User: The target is a phospholipase C/D domain-containing protein from Clostridium, and the binder is a nanobody. Residues are numbered sequentially along each chain.
Target sequence: MKLKTHLFIAKKIINNNKDNVLLKYYSPFFYLGTILPDLIASYKVHPHYFEESSEYVYSKIEKISNSGKLNIFNSIRAGIIVHYLCDFCCYAHIRGNFNSLRKHLKYENDLEKFILDEESSEVAIDNNINTENSNILYEPETLNSYIIEQIKLYRLGDPSYKWDYTNATDVCSTVFNSLFNLCTSYSIIYRKLAFTN
Starting nanobody, the first parent: QVQLVESGGGLVQAGGSLRLSCAASGFTFSEASLHWYRQAPGKEREWVAAIGSILGTTHYADSVKGRFTISRDNAKNTVYLQMNSLKPEDTAVYYCNVRRIYSIYDDEEYWGQGTQVTVSA

Computed backbone of the complex, before any changes:
């Protein structure tokens, strides 16, 4: 997906949680993480394709989970994760689709236009946005299995800009909310222990 | 042995409803994603709906979205497809498909024998 598309999806995820003061403080670092892979040419080492970079995404999930802290570095890592998940839910980023850079870039331009028009039209994609604790995945292995399952299910559907946008927002919001709740749950537990001293 | 048994197919008038069931055995049902496919005469098999194993997230083909609902009951090892507002274009053999996903490269896949759905004008 294009840089503005990544930022747009990232802002949608943050706006679903806009009443959280801690998230508001760290959101600029999350946004940086969502664009950083395009800015630093990470595609040379970790290509923006599911088959090649699913393990790289998992390594970032593990680093956040092992730390359990809401901080600047984990906010950037969460942004990097969301960037890759957006690209995994993009038809132009499925290996074997479009054999030319021109067609790839055209698809991404048209996808961005679709997303901007959809958001201006009144209809929000919110049926699959996970806001419930029952949809929070606390184990990094379970979260990775969820990602793999959802990308494979995404690939079964008929290609469309709406299909890409719906799956990207669903997967990214579920993964983001799971990682964020893990970090905030740790912070709450730590505060309780400190208070009882 | 893995067994998938579809039921609930039949003849229905346009605008009517049917509920398909697929009873599964011989594997860990709760760890599998569940799918419905359909094949009309002279056409390729097409994906219709899926439900995930981990969060039960549902996915639909555009042609059925808003009319069909996939659900699962892990206690009964059964997946359902509720089909409402049926159209003659929905006439097909409907197949249950079960997929157990281990990794990006490794999964197990099983197919049912199919159940006929016929929608008359």
């Amino acid at each position: 997906m294009k840089l503005k598309t990544h930022l747009f999806i990232a802002k949608k995820i943050i706006n679903n949680n806009k009443d959280n003061v801690l998230l508001k403080y760290y959101s600029p670092f999350f946004y940086l993480g969502t664009i950083l892979p395009d800015l630093i040419a990470s595609y040379k080492v970790h290509p923006h394709y599911f088959e090649e970079s699913s393990e790289y995404v998992y390594s970032k999930i593990e680093k956040i989970s092992n730390s359990g802290k809401l901080n600047i570095f984990n906010s950037i890592r969460a942004g990097i994760i969301v960037h890759y998940l957006c690209d995994f839910c993009c038809y132009a980023h499925i290996r074997g689709n479009f054999n030319s850079l021109r067609k790839h870039l055209k698809y991404e331009n048209d996808l961005e236009k679709f997303i901007l028009d959809e958001e201006s039209s009144e209809v929000a994609i919110d049926n699959n946005i996970n806001t419930e604790n029952s949809n929070i995945l606390y184990e990094p292995e379970t979260l990775n299995s969820y990602i793999i399952e959802q990308i494979k299910l995404y690939r079964l559907g008929d290609p469309s800009y709406k299909w890409d946008y719906t799956n990207a927002t669903d997967v990214c919001s579920t993964v983001f909310n799971s990682l964020f709740n893990l970090c905030t749950s740790y912070s709450i537990i730590y505060r309780k222990l400190a208070f009882t001293n | 042995q893995v067994q998938l048994v579809e039921s609930g197919g039949g003849l229905v008038q346009a605008g009517g409803s049917l509920r398909l069931s697929c009873a599964a055995s011989g594997f860990t049902f709760s760890e599998a994603s569940l799918h419905w496919y359909r094949q009309a005469p002279g056409k390729e098999r097409e994906w219709v709906a899926a439900i995930g194993s981990i969060l039960g997230t549902t996915h639909y083909a555009d042609s059925v979205k808003g009319r069909f609902t996939i659900s699962r009951d892990n206690a009964k090892n059964t997946v359902y497809l509720q089909m409402n507002s049926l159209k003659p274009e929905d006439t097909a053999v409907y197949y249950c498909n079960v997929r157990r996903i281990y990794s990006i490269y490794d999964d197990e896949e099983y197919w049912g024998q199919g159940t006929q759905v016929t929608v008359s004008a």
The structures are modelled, and each effect on binding comes from a computed interface score, not an experiment. Round one combines S53N in CDR2 with I101Q and Y105H in CDR3. Is binding gained or reduced?

Reply: In the parent, S53 hydrogen-bonds the target's E149 through both backbone and side chain. I101 packs against the target's E149 and K152, and the Y105 side chain hydrogen-bonds the backbone of the target's E51. Predicted binding is reduced, by a wide margin, so the parent stays. The variant has no reliably modelled position, so its new contacts can't be read. One plausible factor is that I101Q swaps a greasy side chain for a polar one, but the three substitutions can't be separated.

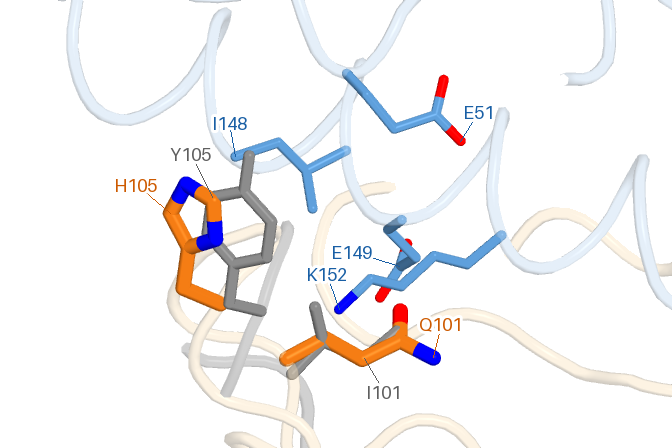
I101Q and Y105H on the binder, with old side chains gray, new ones orange, and the target's E51, I148, E149 and K152 blue. The close-ups each come from a single predicted structure, whose polar contacts are dashed; the discussion ignores those that don't recur across predictions.

User: Round two stays in CDR2, with S53Y and I54T. Is predicted binding diminished in this variant?

Reply: S53 makes the same two hydrogen bonds to the target's E149, while its neighbor I54 sits against the target's L137, S145 and Y146. Yes, it is strongly diminished in the prediction, and the parent is kept. Again the model gives no trustworthy placement. Threonine is smaller and more polar than isoleucine, so I54T probably offers less greasy surface to L137 and Y146, though S53Y may matter as much.

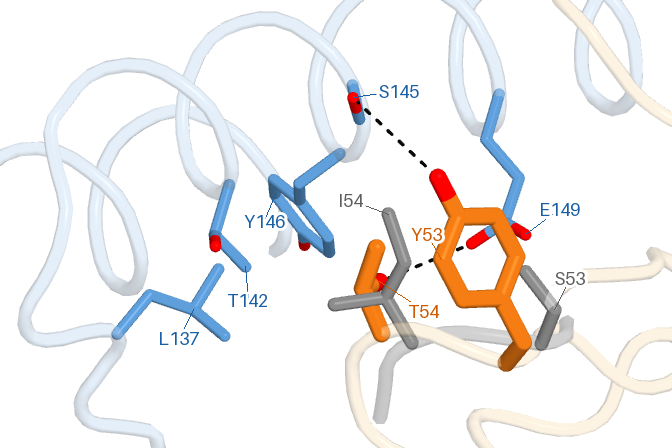
S53Y and I54T on the binder, beside the target's L137, T142, S145, Y146 and E149.

User: Round three pairs S53I with L55E, also in CDR2. Relative to the parent, is that a tighter or a looser binder?

Reply: L55 packs on the target's L137 and Y146, next to the spot where S53 bonds E149. The variant is predicted to be much looser, so the parent is unchanged. No dependable pose emerges. A likely reason is that L55E puts a charge where a greasy side chain was packing, while S53I removes the hydroxyl that could hydrogen-bond E149. The pair doesn't show which costs more.

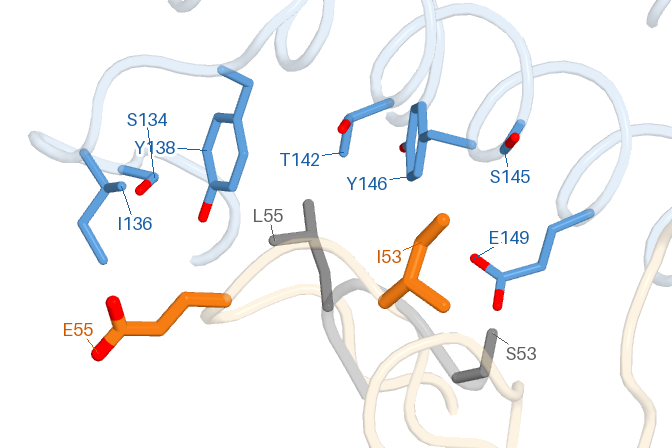
S53I and L55E on the binder, near the target's S134, I136, Y138, T142, S145, Y146 and E149.

User: This may be a basic question, but what do G52Y and S53K, together in CDR2, do to affinity for the target?

Reply: G52 only grazes the target's E149 and L153; S53 has its two bonds to E149. The substitutions are predicted to reduce affinity greatly, and the parent stays. This time the contacts can be read. Y52 packs on the target's E149, Q150 and L153, but K53 keeps only the backbone bond to E149. Elsewhere, the binder's W47 loses its packing on L156, and H59 loses its hydrogen bond to Q150 and its packing on L153. The bulky tyrosine may gain its contacts at its neighbors' expense.

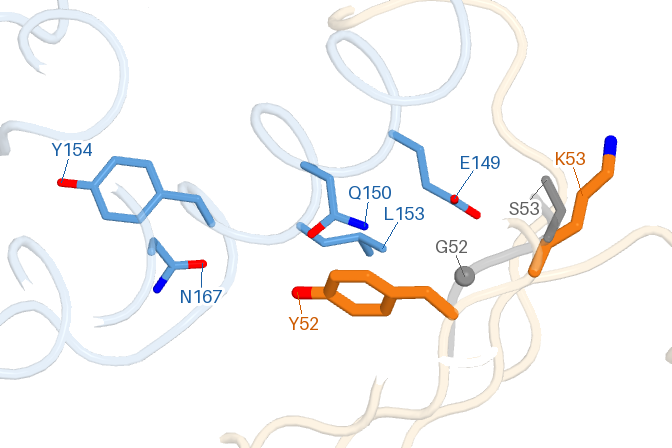
G52Y and S53K on the binder, with the target's E149, Q150, L153, Y154 and N167.

User: Round five joins S33G in CDR1 to D107E in CDR3. Which better describes the variant: a stronger binder than the parent, or a weaker one?

Reply: S33 lies at the edge of the contact with the target's E149, and D107 forms a salt bridge with the target's K152. The prediction is a much weaker binder, so the parent carries on. The variant's pose is too uncertain to show what replaces those contacts. Glutamate keeps the negative charge, so charge alone doesn't explain the loss; its extra length may suit K152 less well, or S33G may be responsible.

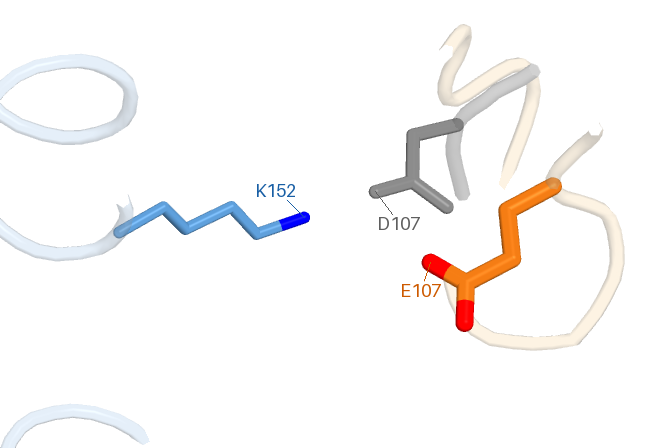
D107E on the binder, laid onto the earlier design's pose, facing the target's K152.

User: Evaluate how I104M and D106N, both in CDR3, affect the binder compared with the parent.

Reply: I104 packs on the target's F50, E51 and I148, and its backbone hydrogen-bonds K152. D106 has only a marginal contact with K152. The variant is predicted to match the parent, which is retained. M104 still packs on F50 and E51 and keeps the backbone bond, but no longer reaches I148. N106 has no lasting contact, and the binder's W47 loses its packing on W163. Methionine is also greasy, which probably explains why so much of the contact survives.

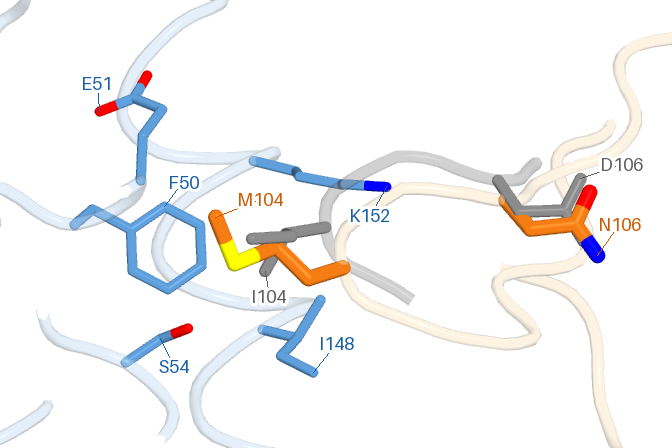
I104M and D106N on the binder, with the target's F50, E51, S54, I148 and K152.

User: Round seven has three substitutions: G52S in CDR2, and Y105P and D106E in CDR3. Is binding gained or reduced?

Reply: G52 and D106 both touch the target lightly, G52 at E149 and L153, D106 at K152. Y105 does more, with its side-chain hydrogen bond to the backbone of E51. Binding is predicted to be sharply reduced, and the parent remains. No firm pose is available. Proline has no hydroxyl and can't replace tyrosine's side-chain bond, which may be part of the loss, but the other two changes aren't cleared.

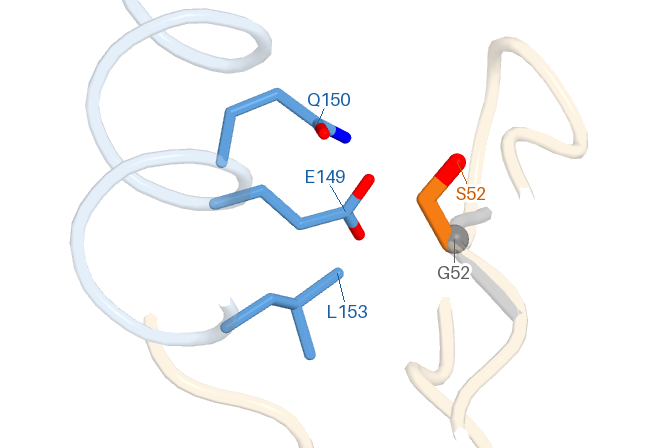
G52S on the binder, laid onto the earlier design's pose, near the target's E149, Q150 and L153.

User: What about A50V with I54A, both in CDR2? Is binding to the target diminished?

Reply: A50 just brushes the target's L153, whereas I54 packs on L137, S145 and Y146. Yes, the computed effect is a large drop, and the parent holds its place. The variant's contacts are unresolved. Alanine is greasy but much smaller than isoleucine, so I54A probably fills less of the space beside L137 and Y146. A50V could also contribute.

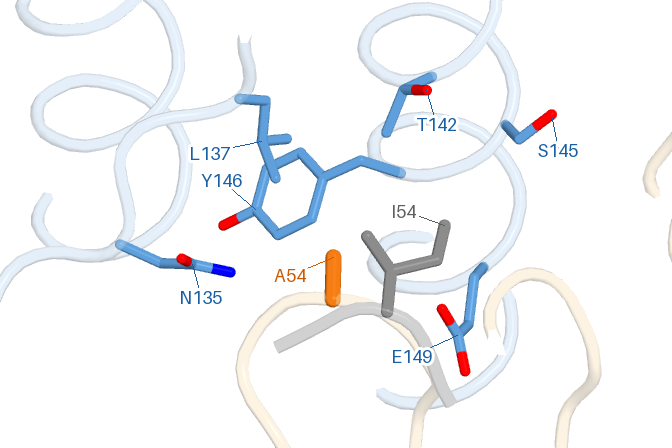
I54A on the binder, beside the target's N135, L137, T142, S145, Y146 and E149.

User: Round nine changes CDR3 at three places: S103G, I104F and D107G. Is this a tighter or a looser binder than the parent?

Reply: S103 and I104 each make a backbone hydrogen bond to the target's K152, I104 also packs on F50, E51 and I148, and D107 forms the salt bridge with K152. The variant is predicted to be far looser, so the parent is kept. Its pose can't be trusted in detail. Glycine has no charged side chain, so D107G must give up the salt bridge, a likely contributor among the three.

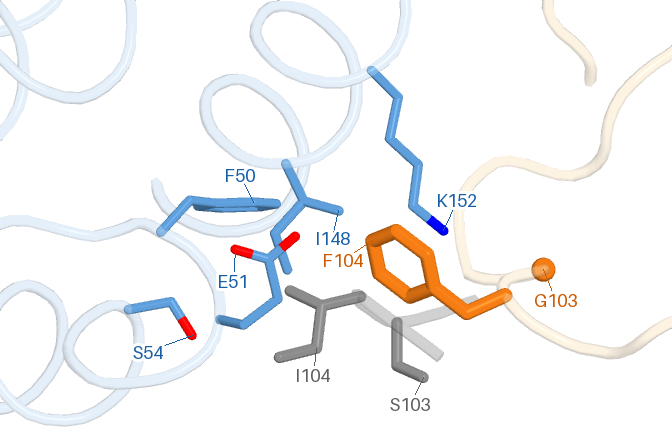
S103G and I104F on the binder, laid onto the earlier design's pose, with the target's F50, E51, S54, I148 and K152.

User: In round ten, S33T in CDR1 comes with G52A in CDR2. What do they do to affinity for the target?

Reply: Both old residues make only slight contact, S33 with the target's E149 and G52 with E149 and L153. Together the substitutions are predicted to raise affinity clearly, and this variant becomes the new parent. T33 now hydrogen-bonds E149 and packs on E149 and L153. A52 still touches only lightly, now reaching Q150 too. The binder's H59 loses its bond to Q150 and its packing on W163. Threonine's added methyl group probably helps it pack, though G52A may share the credit.

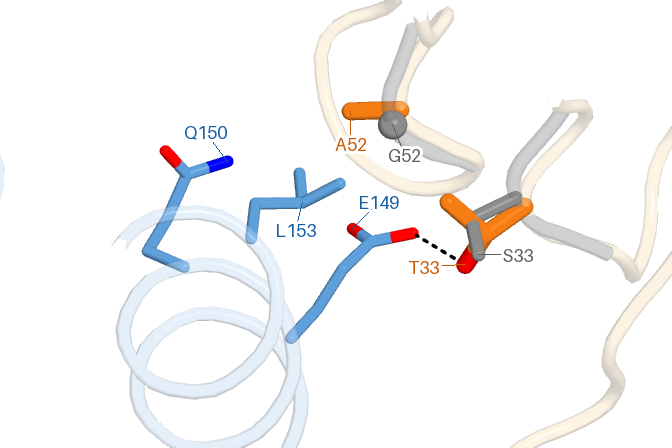
S33T and G52A on the binder, with the target's E149, Q150 and L153.

User: On that new parent, round eleven tries S53K and L55F in CDR2. Is the variant a stronger binder or a weaker one?

Reply: S53 still has both bonds to the target's E149, and L55 now packs on N133, L137 and Y146. The model expects a much weaker binder, and the round-ten parent stays. It offers no settled pose. Phenylalanine is greasy like leucine, so L55F doesn't fail for lack of greasiness; its larger ring may fit poorly, or S53K may be the main problem.

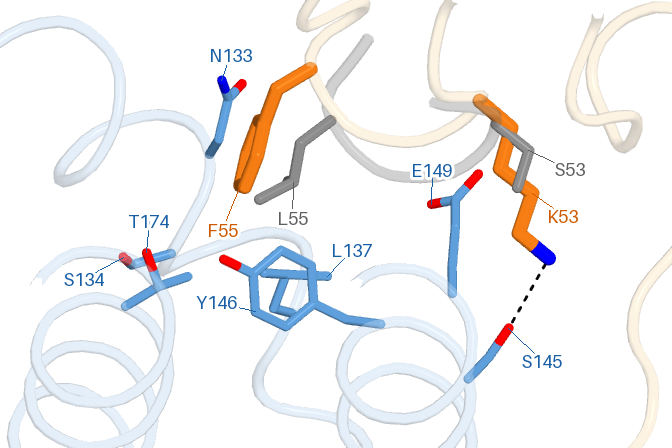
S53K and L55F on the binder, near the target's N133, S134, L137, S145, Y146, E149 and T174.

User: Evaluate T33S in CDR1 with E108D and E109S in CDR3, compared with the parent.

Reply: T33 hydrogen-bonds the target's E149 and packs on E149 and L153, while E108 and E109 have no steady contact with the target. The variant is predicted to underperform the parent, which is retained. S33 falls back to a slight touch on E149, the new residues at 108 and 109 remain out of contact, and the binder's L55 gains packing on N135. The lost threonine contacts are the likeliest reason, although the three changes came together.

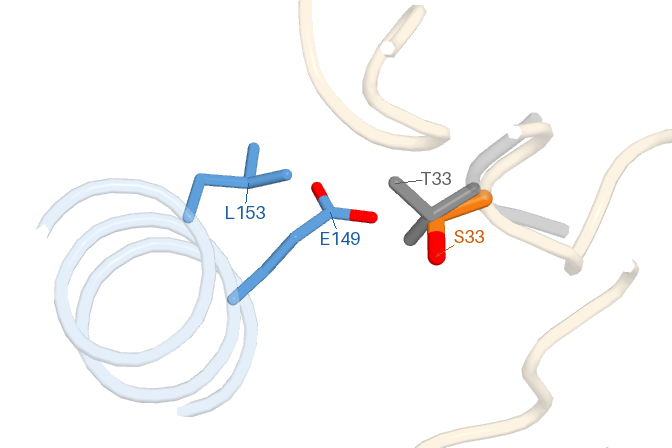
T33S on the binder, facing the target's E149 and L153.

User: Round thirteen combines G56F in CDR2 with R100K and I104T in CDR3. Is binding gained or reduced?

Reply: G56 and R100 have no steady contact with the target. I104 packs on the target's F50, E51 and I148, with its backbone bonded to K152. Binding is predicted to be clearly gained, and this variant becomes the parent. T104 keeps the F50 packing and the backbone bond, and adds hydrogen bonds to S54 and Y58. F56 and K100 still touch nothing steadily. Threonine's hydroxyl probably suits this partly polar spot, but the contacts can't rule out help from the other two.

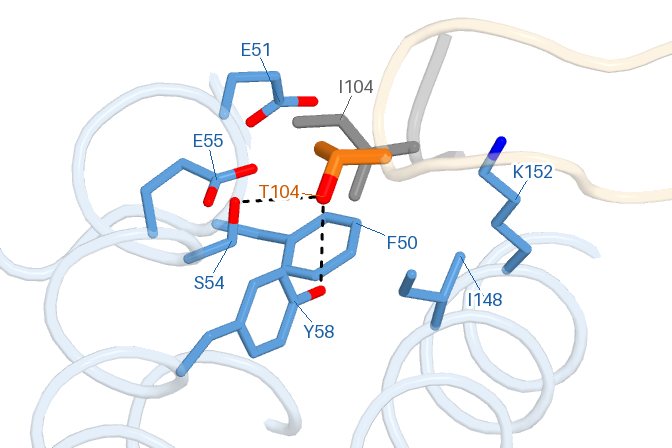
I104T on the binder, with the target's F50, E51, S54, E55, Y58, I148 and K152.

User: From there, S103F and T104L change neighboring CDR3 positions. Is predicted binding diminished?

Reply: S103 bonds the target's K152 through its backbone. T104 does the same, and also packs on F50 and hydrogen-bonds S54 and Y58. Yes, binding is predicted to be diminished, so the round-thirteen parent stays. Both backbone bonds survive, and L104 packs on F50 and E51, but the bonds to S54 and Y58 are gone, as is the binder's Y105 bond to E51. Leucine has no hydroxyl to offer S54 and Y58, a probable part of the cost alongside S103F.

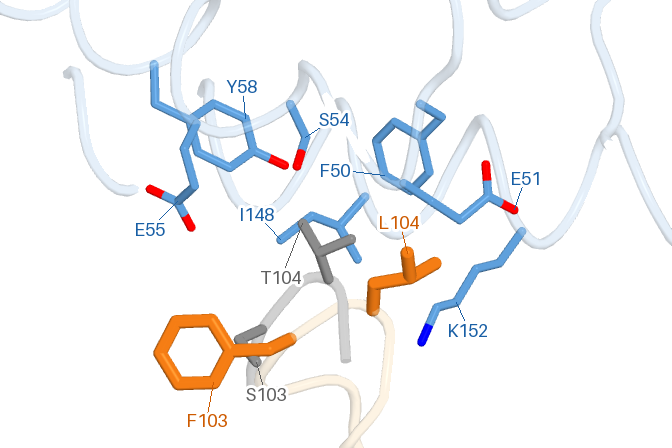
S103F and T104L on the binder, with the target's F50, E51, S54, E55, Y58, I148 and K152.

User: Round fifteen takes S53T in CDR2 with Y105D and D107G in CDR3. Relative to the parent, is it tighter or looser?

Reply: S53 makes its paired bonds to the target's E149, Y105 bonds the backbone of E51 and packs on that residue, and D107 holds the salt bridge with K152. The variant is predicted to be looser, and the parent is kept. T53 preserves both bonds to E149, but D105 and G107 have no steady contact. The binder's I101 also loses K152, and T104 loses F50 and S54. Losing the salt bridge and the tyrosine contacts probably outweighs what T53 preserves.

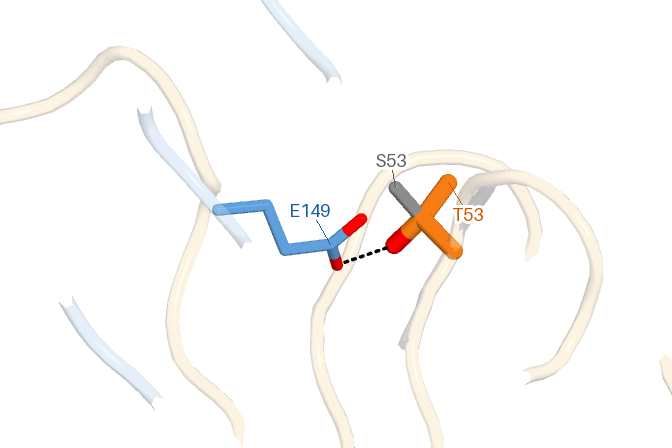
S53T on the binder, beside the target's E149.

User: That was the last round. Which design is best overall, and what does this target want from a binder?

Reply: The round-thirteen variant is best, with a large predicted improvement over the start. It carries S33T, G52A, G56F, R100K and I104T.
Final sequence: QVQLVESGGGLVQAGGSLRLSCAASGFTFSEATLHWYRQAPGKEREWVAAIASILFTTHYADSVKGRFTISRDNAKNTVYLQMNSLKPEDTAVYYCNVRKIYSTYDDEEYWGQGTQVTVSA

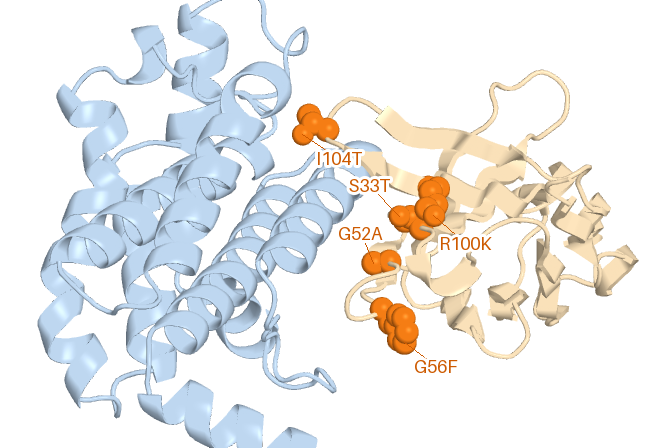
The whole final complex, with the target pale blue, the binder pale orange, and the side chains that differ from the start as orange spheres.

The predictions favor a small hydroxyl residue at 53, where serine bonds E149. Threonine keeps those bonds, though it was tried only in a losing set; asparagine, tyrosine, isoleucine and lysine all appear in variants that fare much worse. Threonine at 33 adds a second hold on E149.

Beside them, greasy I54 and L55 serve the patch around L137 and Y146. Smaller, more polar, charged or bulkier replacements there all sit in losing combinations. Position 52 seems to want a small residue: alanine is in a winning pair, tyrosine and serine in losing sets.

In CDR3, the predictions favor I101 against I148, E149 and K152, threonine at 104 for S54 and Y58, tyrosine at 105 for E51, and aspartate at 107 for K152. Avoid giving up the negative charge at 107, and don't assume glutamate can stand in. W47, T57 and H59 add contacts but were never varied, and the binder's D62 lies near the target's D158, a like-charge pairing left untested. Most substitutions were tried in combination, so these preferences are leads, not isolated effects.